# A nanobody against a Spiribacter restriction endonuclease

The nanobody covers a surface of a Spiribacter restriction endonuclease, possibly one domain of the enzyme, where short strands meet helices and loops. Hydrophobic side chains and exposed backbone lie here among several arginines.

Target sequence: MTLNQFIRAVKRMYRAYNKMQHQWRVMQTEKHETGEDFEHWVAAQLRKHGWATKVTPARGDNGIDVIAKKNGRVAGIQCKRYTAKVGNKPVQEILAAQAFHELDILAVVTTVGYTPSARELASRTGVMLLLDTQLSRL

Starting nanobody: QVQLVQSGGGLVQAGGSLRLSCAASVRIALNAILGWYRQAPGKQRELVADIINGRSTNYADSGKGRFTISRDNAKNTVYLQMNRLKPEDTAVYYCHAVSYTGEDDEAWGQGTQVTVSS

Computed backbone of the complex, before any changes:
Amino acid sequence: MTLNQFIRAVKRMYRAYNKMQHQWRVMQTEKHETGEDFEHWVAAQLRKHGWATKVTPARGDNGIDVIAKKNGRVAGIQCKRYTAKVGNKPVQEILAAQAFHELDILAVVTTVGYTPSARELASRTGVMLLLDTQLSRL
Amino acid sequence: QVQLVQSGGGLVQAGGSLRLSCAASVRIALNAILGWYRQAPGKQRELVADIINGRSTNYADSGKGRFTISRDNAKNTVYLQMNRLKPEDTAVYYCHAVSYTGEDDEAWGQGTQVTVSS
């Protein structure tokens, strides 16, 4: 290896490192930039874990943002990108949406967390509560 | 803190039946997935059956058509009815619960031996 070859290799490694650091920062800040971006991100994560997914038009599916199918089960998922903990309303919305769909799984996915009242309502009605970091558990 | 206590295992002749029970120490939420796994000597633990919302059931091929999972919400109990048992069904059976509360919560029963003799 010549000195020039070594210098080019070091420069290439440095550029790759900087690119990875930049991409990591972009991923951290743009992960959930909008509600629509969050729905597509959730669908992509579920596909990584073996689900067939469809992101739905907001008006067309009565409060279901993502429909997912795996192992003969159908999940209806409402995605909420909030800056505060999710309350009862999204739980009530996904419950109402089941009237229009044959669902085995009713779920809410958020980035922040859930209030105690949302957890109690979900536990009594069969709605699954997830954080965005827990999609592999679905 | 949820504890799952199992009963109903034992020794049975091939072709026989057993009903496994798994009782929870506290109310099992409707948004939980309840299931049964089994582990034979030298093998990995494998799913046998699970149930969601008291109605959506899933069965591994090894027990399909012979095993039935059910849930009694009033008794906080999940059951596995096993019919037409075969020697290959010999294993330790574990009940399992996963709660979807936005905070990970998972529990396993203590295990019960099922032995099926020829």

All structures are computed, and each verdict reflects a prediction rather than a measured affinity. Numbering is sequential along each chain, not by an antibody scheme. Substitutions are always in the binder, and each variant is built on and compared with the running best, initially the starting nanobody.

## The three CDR loops

What does Y100E+D104A do in CDR3? The modelled interaction gets much weaker. Binder Tyr100 packs against target Met128, Leu130 and Arg137 and pairs its backbone with Leu129, whereas glutamate only grazes the surface. Alanine gives up binder Asp104's salt bridge to target Arg137 and hydrogen bond to Gln134. Either loss could matter.

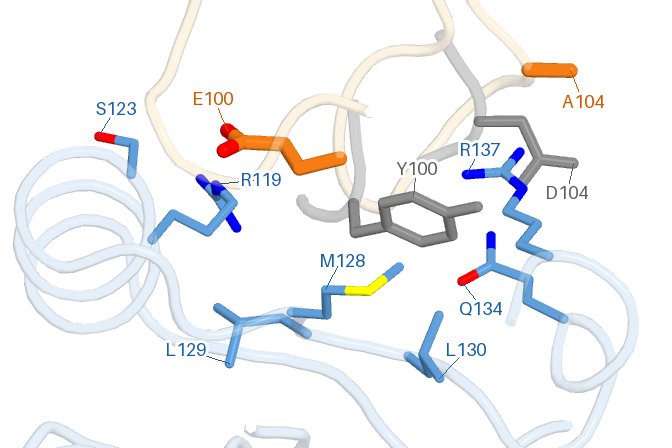
Y100E+D104A near target Met128, Leu130 and Arg137, with old side chains gray, new ones orange and target residues blue. These views use one predicted model apiece and draw its polar contacts as dashes; the text goes by what most predictions agree on, which may be fewer bonds.

How does R27K+L30P fare in CDR1? It is a poorer predicted binder. Lysine loses a marginal contact with target Ser123, and binder Leu30's backbone hydrogen bond to that serine disappears. Proline lacks an amide hydrogen and restricts the backbone, which may explain this.

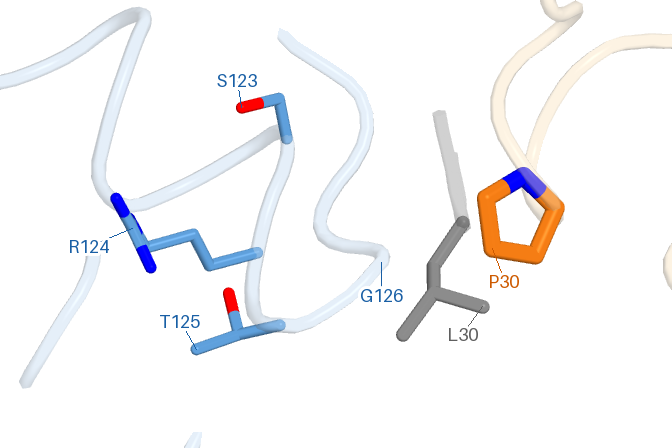
L30P beside target Ser123 and Arg124.

What happens with D50G+I52V in CDR2? It ranks far worse, with no reliable docking position. Glycine cannot replace binder Asp50's salt bridge to target Arg73, and valine offers less surface than Ile52 to target Arg73, Ile105 and Met128.

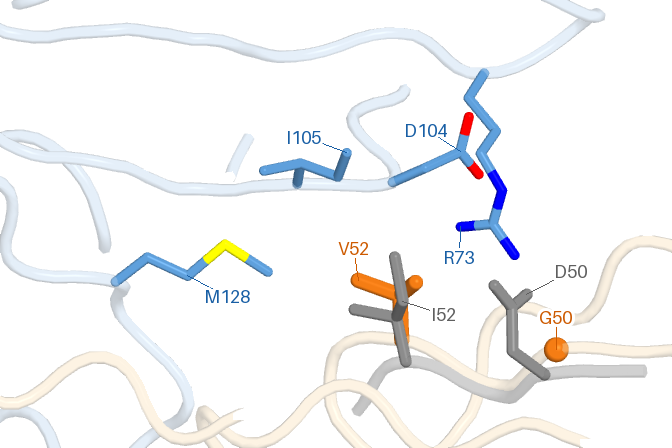
D50G+I52V near target Arg73, Ile105 and Met128.

And I52Y+N53Y, in the same loop? This variant comes out far behind in the prediction. Both tyrosines pack and make hydrogen bonds to the target's backbone, but binder position 52 leaves target Arg73, and binder residues 53 and 56 lose hydrogen bonds to target Asp104. The new contacts apparently do not compensate.

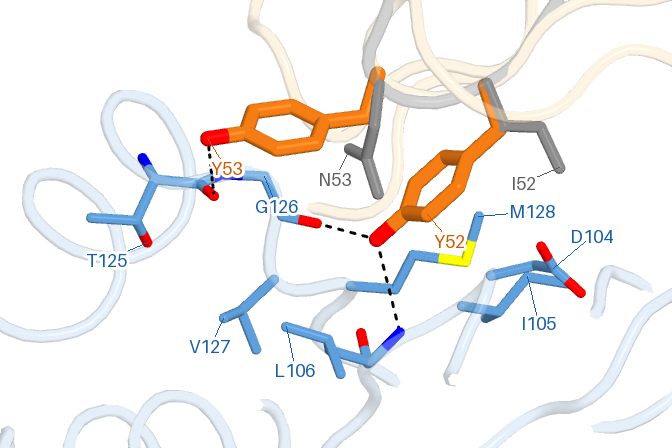
I52Y+N53Y near target Asp104, Ile105 and Gly126.

## Around the target's Met128 strand

What comes of I33L+V98E+Y100Q? It is a much poorer predicted binder, and its placement is uncertain. Binder Ile33 and Tyr100 both rest on target Met128 in the running best. Reshaping one, making the other polar and adding a charge nearby plausibly disrupts that hydrophobic contact.

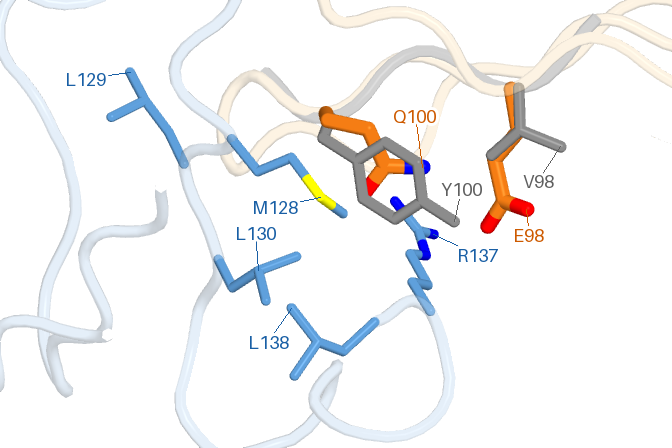
V98E+Y100Q near target Met128, Leu130 and Arg137.

How does D50W+T101W+D104N compare? It ranks far worse and finds no dependable pose. It removes the binder's acidic partners for target Arg73 and Arg137 while adding two bulky rings, so lost salt bridges and crowding are both possible causes.

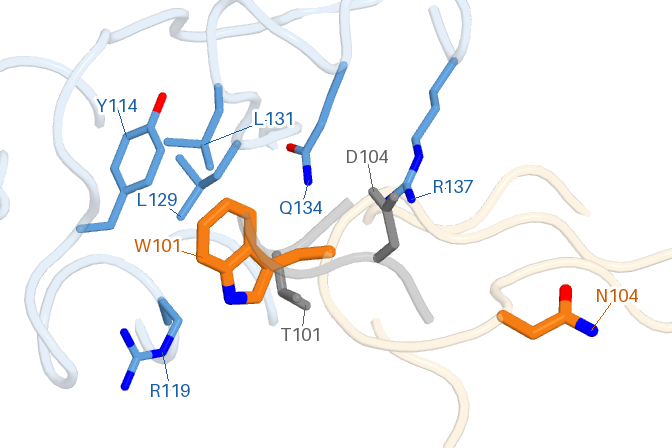
T101W+D104N near target Tyr114, Arg119 and Arg137.

What about N31P+I52Y+G102A, spanning all three loops? The modelled interaction gets much weaker, with no trustworthy arrangement of the chains. The substitutions alter binder Asn31, which hydrogen-bonds to target Val127's backbone, Ile52, which covers target Met128, and Gly102, which pairs with target Leu129. Their effects cannot be separated.

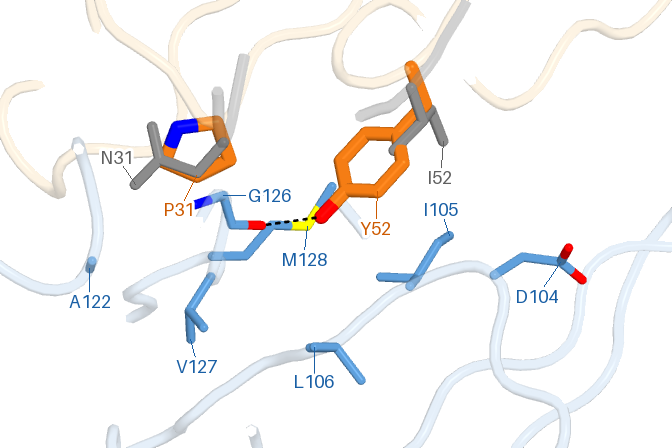
N31P+I52Y near target Ile105, Val127 and Met128.

What does L30N+Y100L do? It comes out about level in the prediction and is not kept. Binder Asn30 preserves the backbone bond to target Ser123 and adds one to Arg124. Binder Leu100 retains the packing on target Met128, Leu130 and Arg137 and the pairing with Leu129, suggesting that a ring is not essential here.

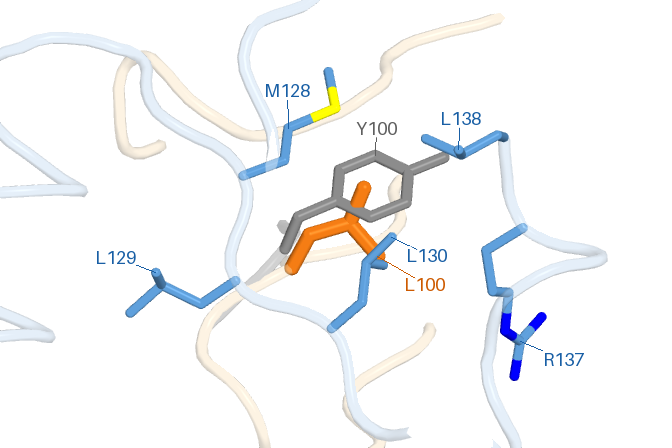
Y100L against target Met128, Leu130 and Arg137.

How does N58R+Y100N fare? This pair is predicted to weaken binding. Binder Asn100 keeps the backbone pairing and touches target Met128, but no longer packs on Leu130 or Arg137. Binder Arg58 brings positive charge near target Lys70 and Arg73, and binder Asp104 loses its salt bridge.

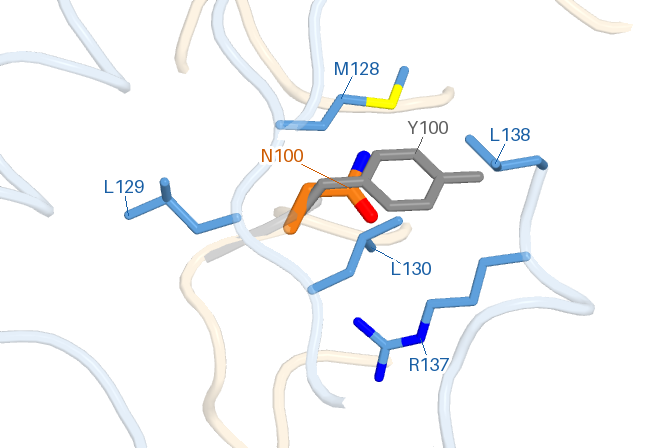
Y100N near target Met128, Leu129 and Leu130.

Where does N31D+S56A+D104Y land? It falls far behind in the prediction, without a credible docking position. Alanine removes binder Ser56's hydroxyl beside target Arg73 and Asp104, and tyrosine removes the charge that pairs with target Arg137. Binder Asp31 would also put a charge against the backbone around target Val127.

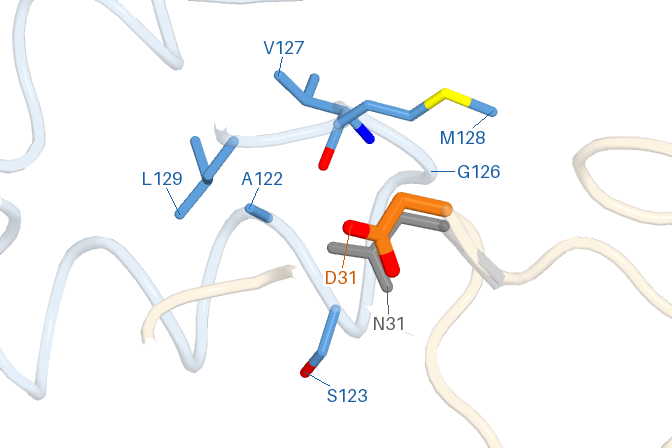
N31D, laid onto the earlier design's pose, near target Gly126, Val127 and Met128.

## The target's C-terminal helix and nearby loops

What is the effect of I33R+T101S? It is a better predicted binder and becomes the running best. Binder position 33 trades packing on target Met128 for a hydrogen bond to Leu138's backbone, despite approaching the like-charged Arg73. Binder Ser101 remains peripheral, while Glu103 gains contacts with target Arg119 and Gln134. Arginine's reach may help, though neither substitution is tested alone.

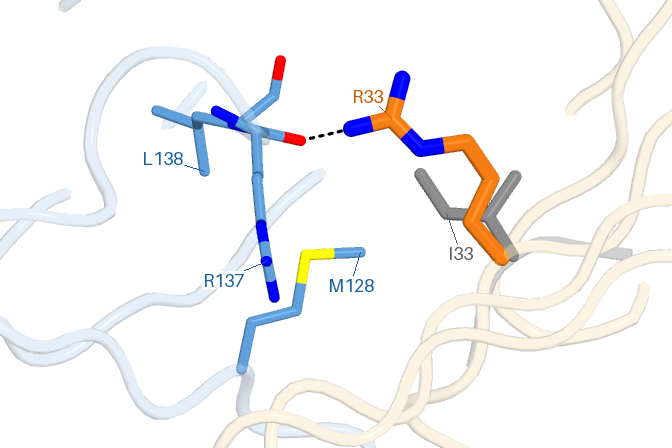
I33R near target Met128, Arg137 and Leu138.

What does I28L+V98L+Y100F do on that background? The modelled interaction gets stronger, and all three substitutions are carried forward. Binder Leu98 now packs against target Arg137. Binder Phe100 loses tyrosine's hydrogen bond to that residue but keeps the Leu129 pairing and extends its packing to target Leu138. Broader hydrophobic coverage is a likely explanation, as binder Leu28 makes no lasting contact.

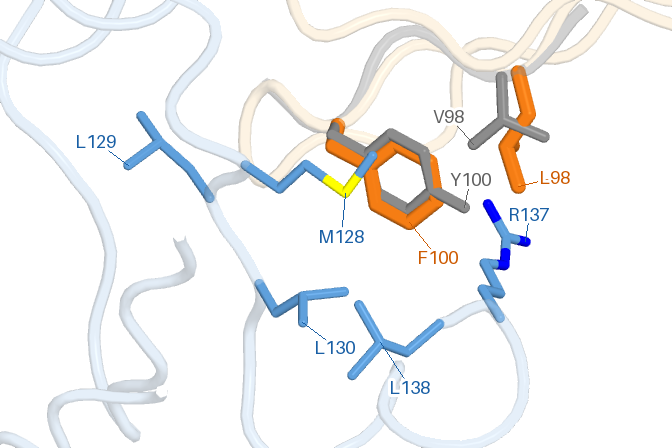
V98L+Y100F near target Met128, Arg137 and Leu138.

And R55G+S99T? It comes out ahead in the prediction and becomes the running best. Neither binder position touches the target steadily, before or after. Binder Ile52 gains packing on target Asp104 and Leu30 leaves target Gly126, but the contacts do not really explain the result.

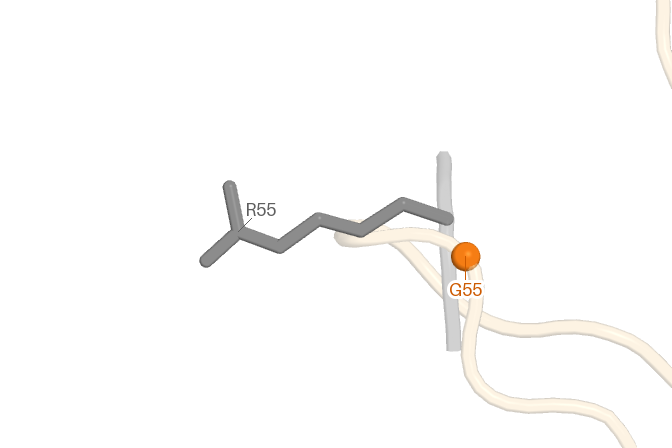
R55G, with no target residue close enough to be drawn.

What follows from F100P+S101T+G102L? It ranks far worse. Binder Pro100 retains some packing, but both it and Leu102 lose their backbone hydrogen bonds to target Leu129. Binder Asn31 and Ile52 also leave target Met128, so disturbing the CDR3 backbone appears to loosen the wider interface.

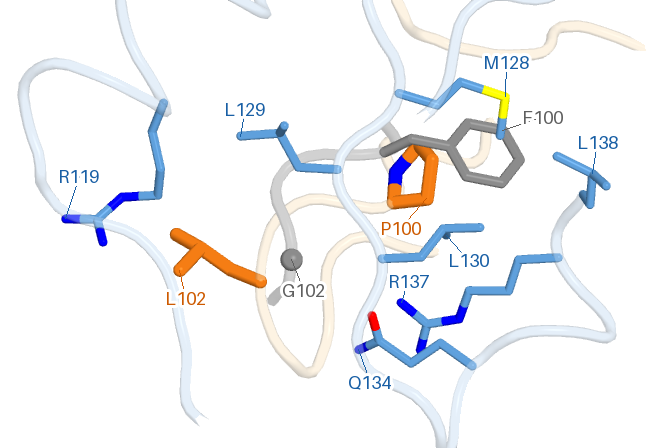
F100P+G102L near target Met128, Leu129 and Gln134.

## The flanks at target Arg73 and Arg119

How does R33H+S56F compare? It is a much poorer predicted binder. Histidine keeps the hydrogen bond to target Arg137's backbone that binder Arg33 makes in the running best. Phenylalanine, however, replaces binder Ser56's hydrogen bonds to target Arg73 with packing alone, and CDR1 loses its hold on target Ser123.

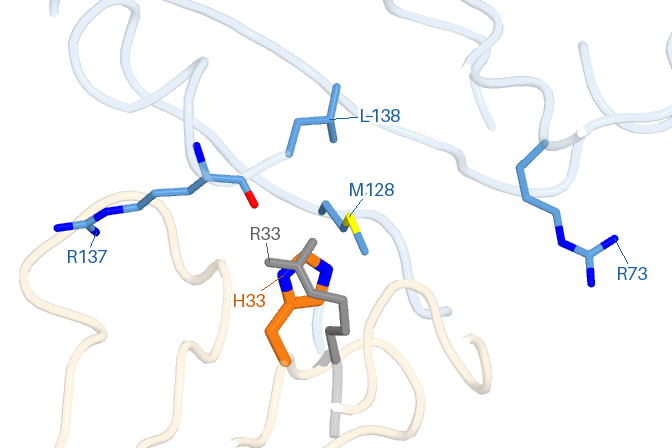
R33H near target Arg73, Arg137 and Leu138.

What does S56G+F100L+G102A do? It is predicted to weaken binding greatly. Binder Ala102 gains packing on target Tyr114, Leu130 and Leu131, but Leu100 covers less than phenylalanine. Binder Gly56 hardly reaches target Arg73, which also loses binder Asp50 and Ile52. Since an earlier variant tolerates Leu100, the loss around Arg73 may matter more.

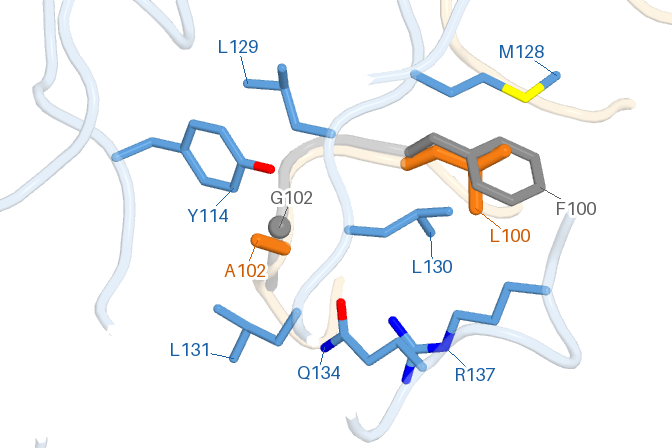
F100L+G102A near target Tyr114, Leu129 and Leu130.

What happens with L30I+I52R? The modelled interaction gets much weaker. Binder Ile30 keeps leucine's contacts, but Arg52 abandons the packing on target Arg73, Asp104, Ile105 and Met128, and binder Asp50's salt bridge breaks. A positive charge probably fits poorly in this partly hydrophobic spot beside another arginine.

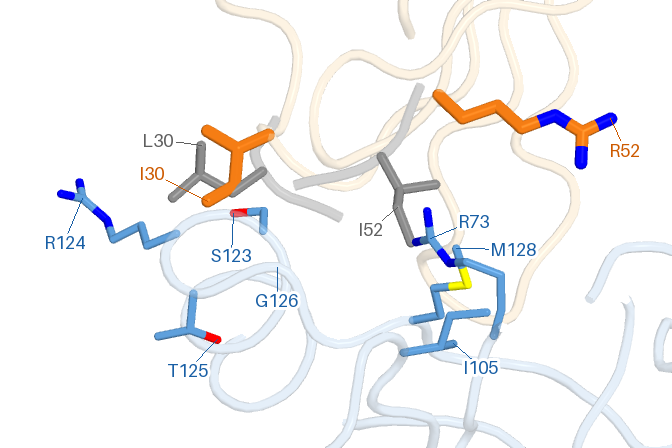
L30I+I52R near target Arg73, Ile105, Ser123 and Met128.

How does N31F+E103Y fare? It comes out far behind in the prediction, and the nanobody shifts position. Binder Phe31 loses asparagine's contacts around target Val127, and CDR1 leaves target Ser123. Binder Tyr103 packs on target Tyr114, Arg119, Leu131 and Gln134, but replaces the Arg119 salt bridge with a hydrogen bond.

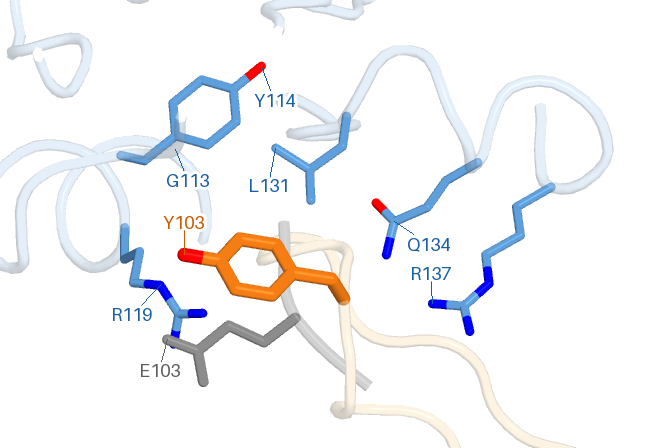
E103Y near target Tyr114, Arg119, Leu131 and Gln134.

## What this surface asks of a binder

The best design overall carries I28L+I33R+R55G+V98L+S99T+Y100F+T101S. It is a far better predicted binder than the start, with a confidently modelled interface.

Final nanobody: QVQLVQSGGGLVQAGGSLRLSCAASVRLALNARLGWYRQAPGKQRELVADIINGGSTNYADSGKGRFTISRDNAKNTVYLQMNRLKPEDTAVYYCHALTFSGEDDEAWGQGTQVTVSS

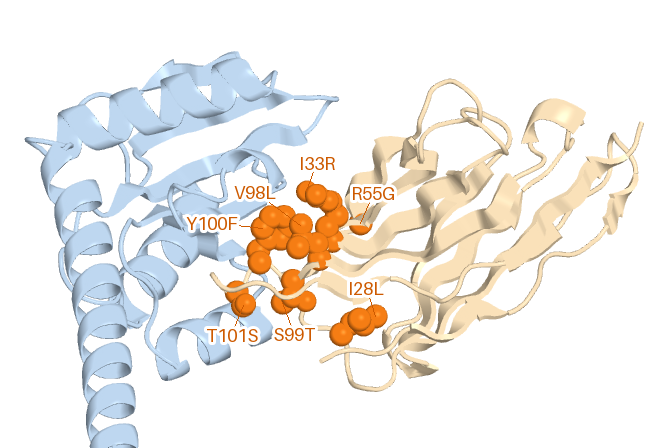
The final complex, with the target pale blue, the binder pale orange and side chains that differ from the start as orange spheres.

Every variant combines substitutions, so preferences at single positions are inferences. The predictions favor hydrophobic coverage around target Met128: Ile52 on one side, and a sizeable nonpolar residue such as Phe100 on the other, with Leu98 against target Arg137. They also favor backbone hydrogen bonds from binder positions 100 and 102 to target Leu129, and from position 30 to target Ser123. Binder Asn31 and Arg33 supply further bonds to the target's backbone.

Around that center, the favored designs keep binder Asp50, Glu103 and Asp104 opposite target Arg73, Arg119 and Arg137, respectively, with the small, polar Ser56 also holding Arg73. The predictions argue against removing those acids, putting proline at binder positions 30, 31 or 100, making position 100 small and polar or charged, and placing tyrosine or arginine at position 52.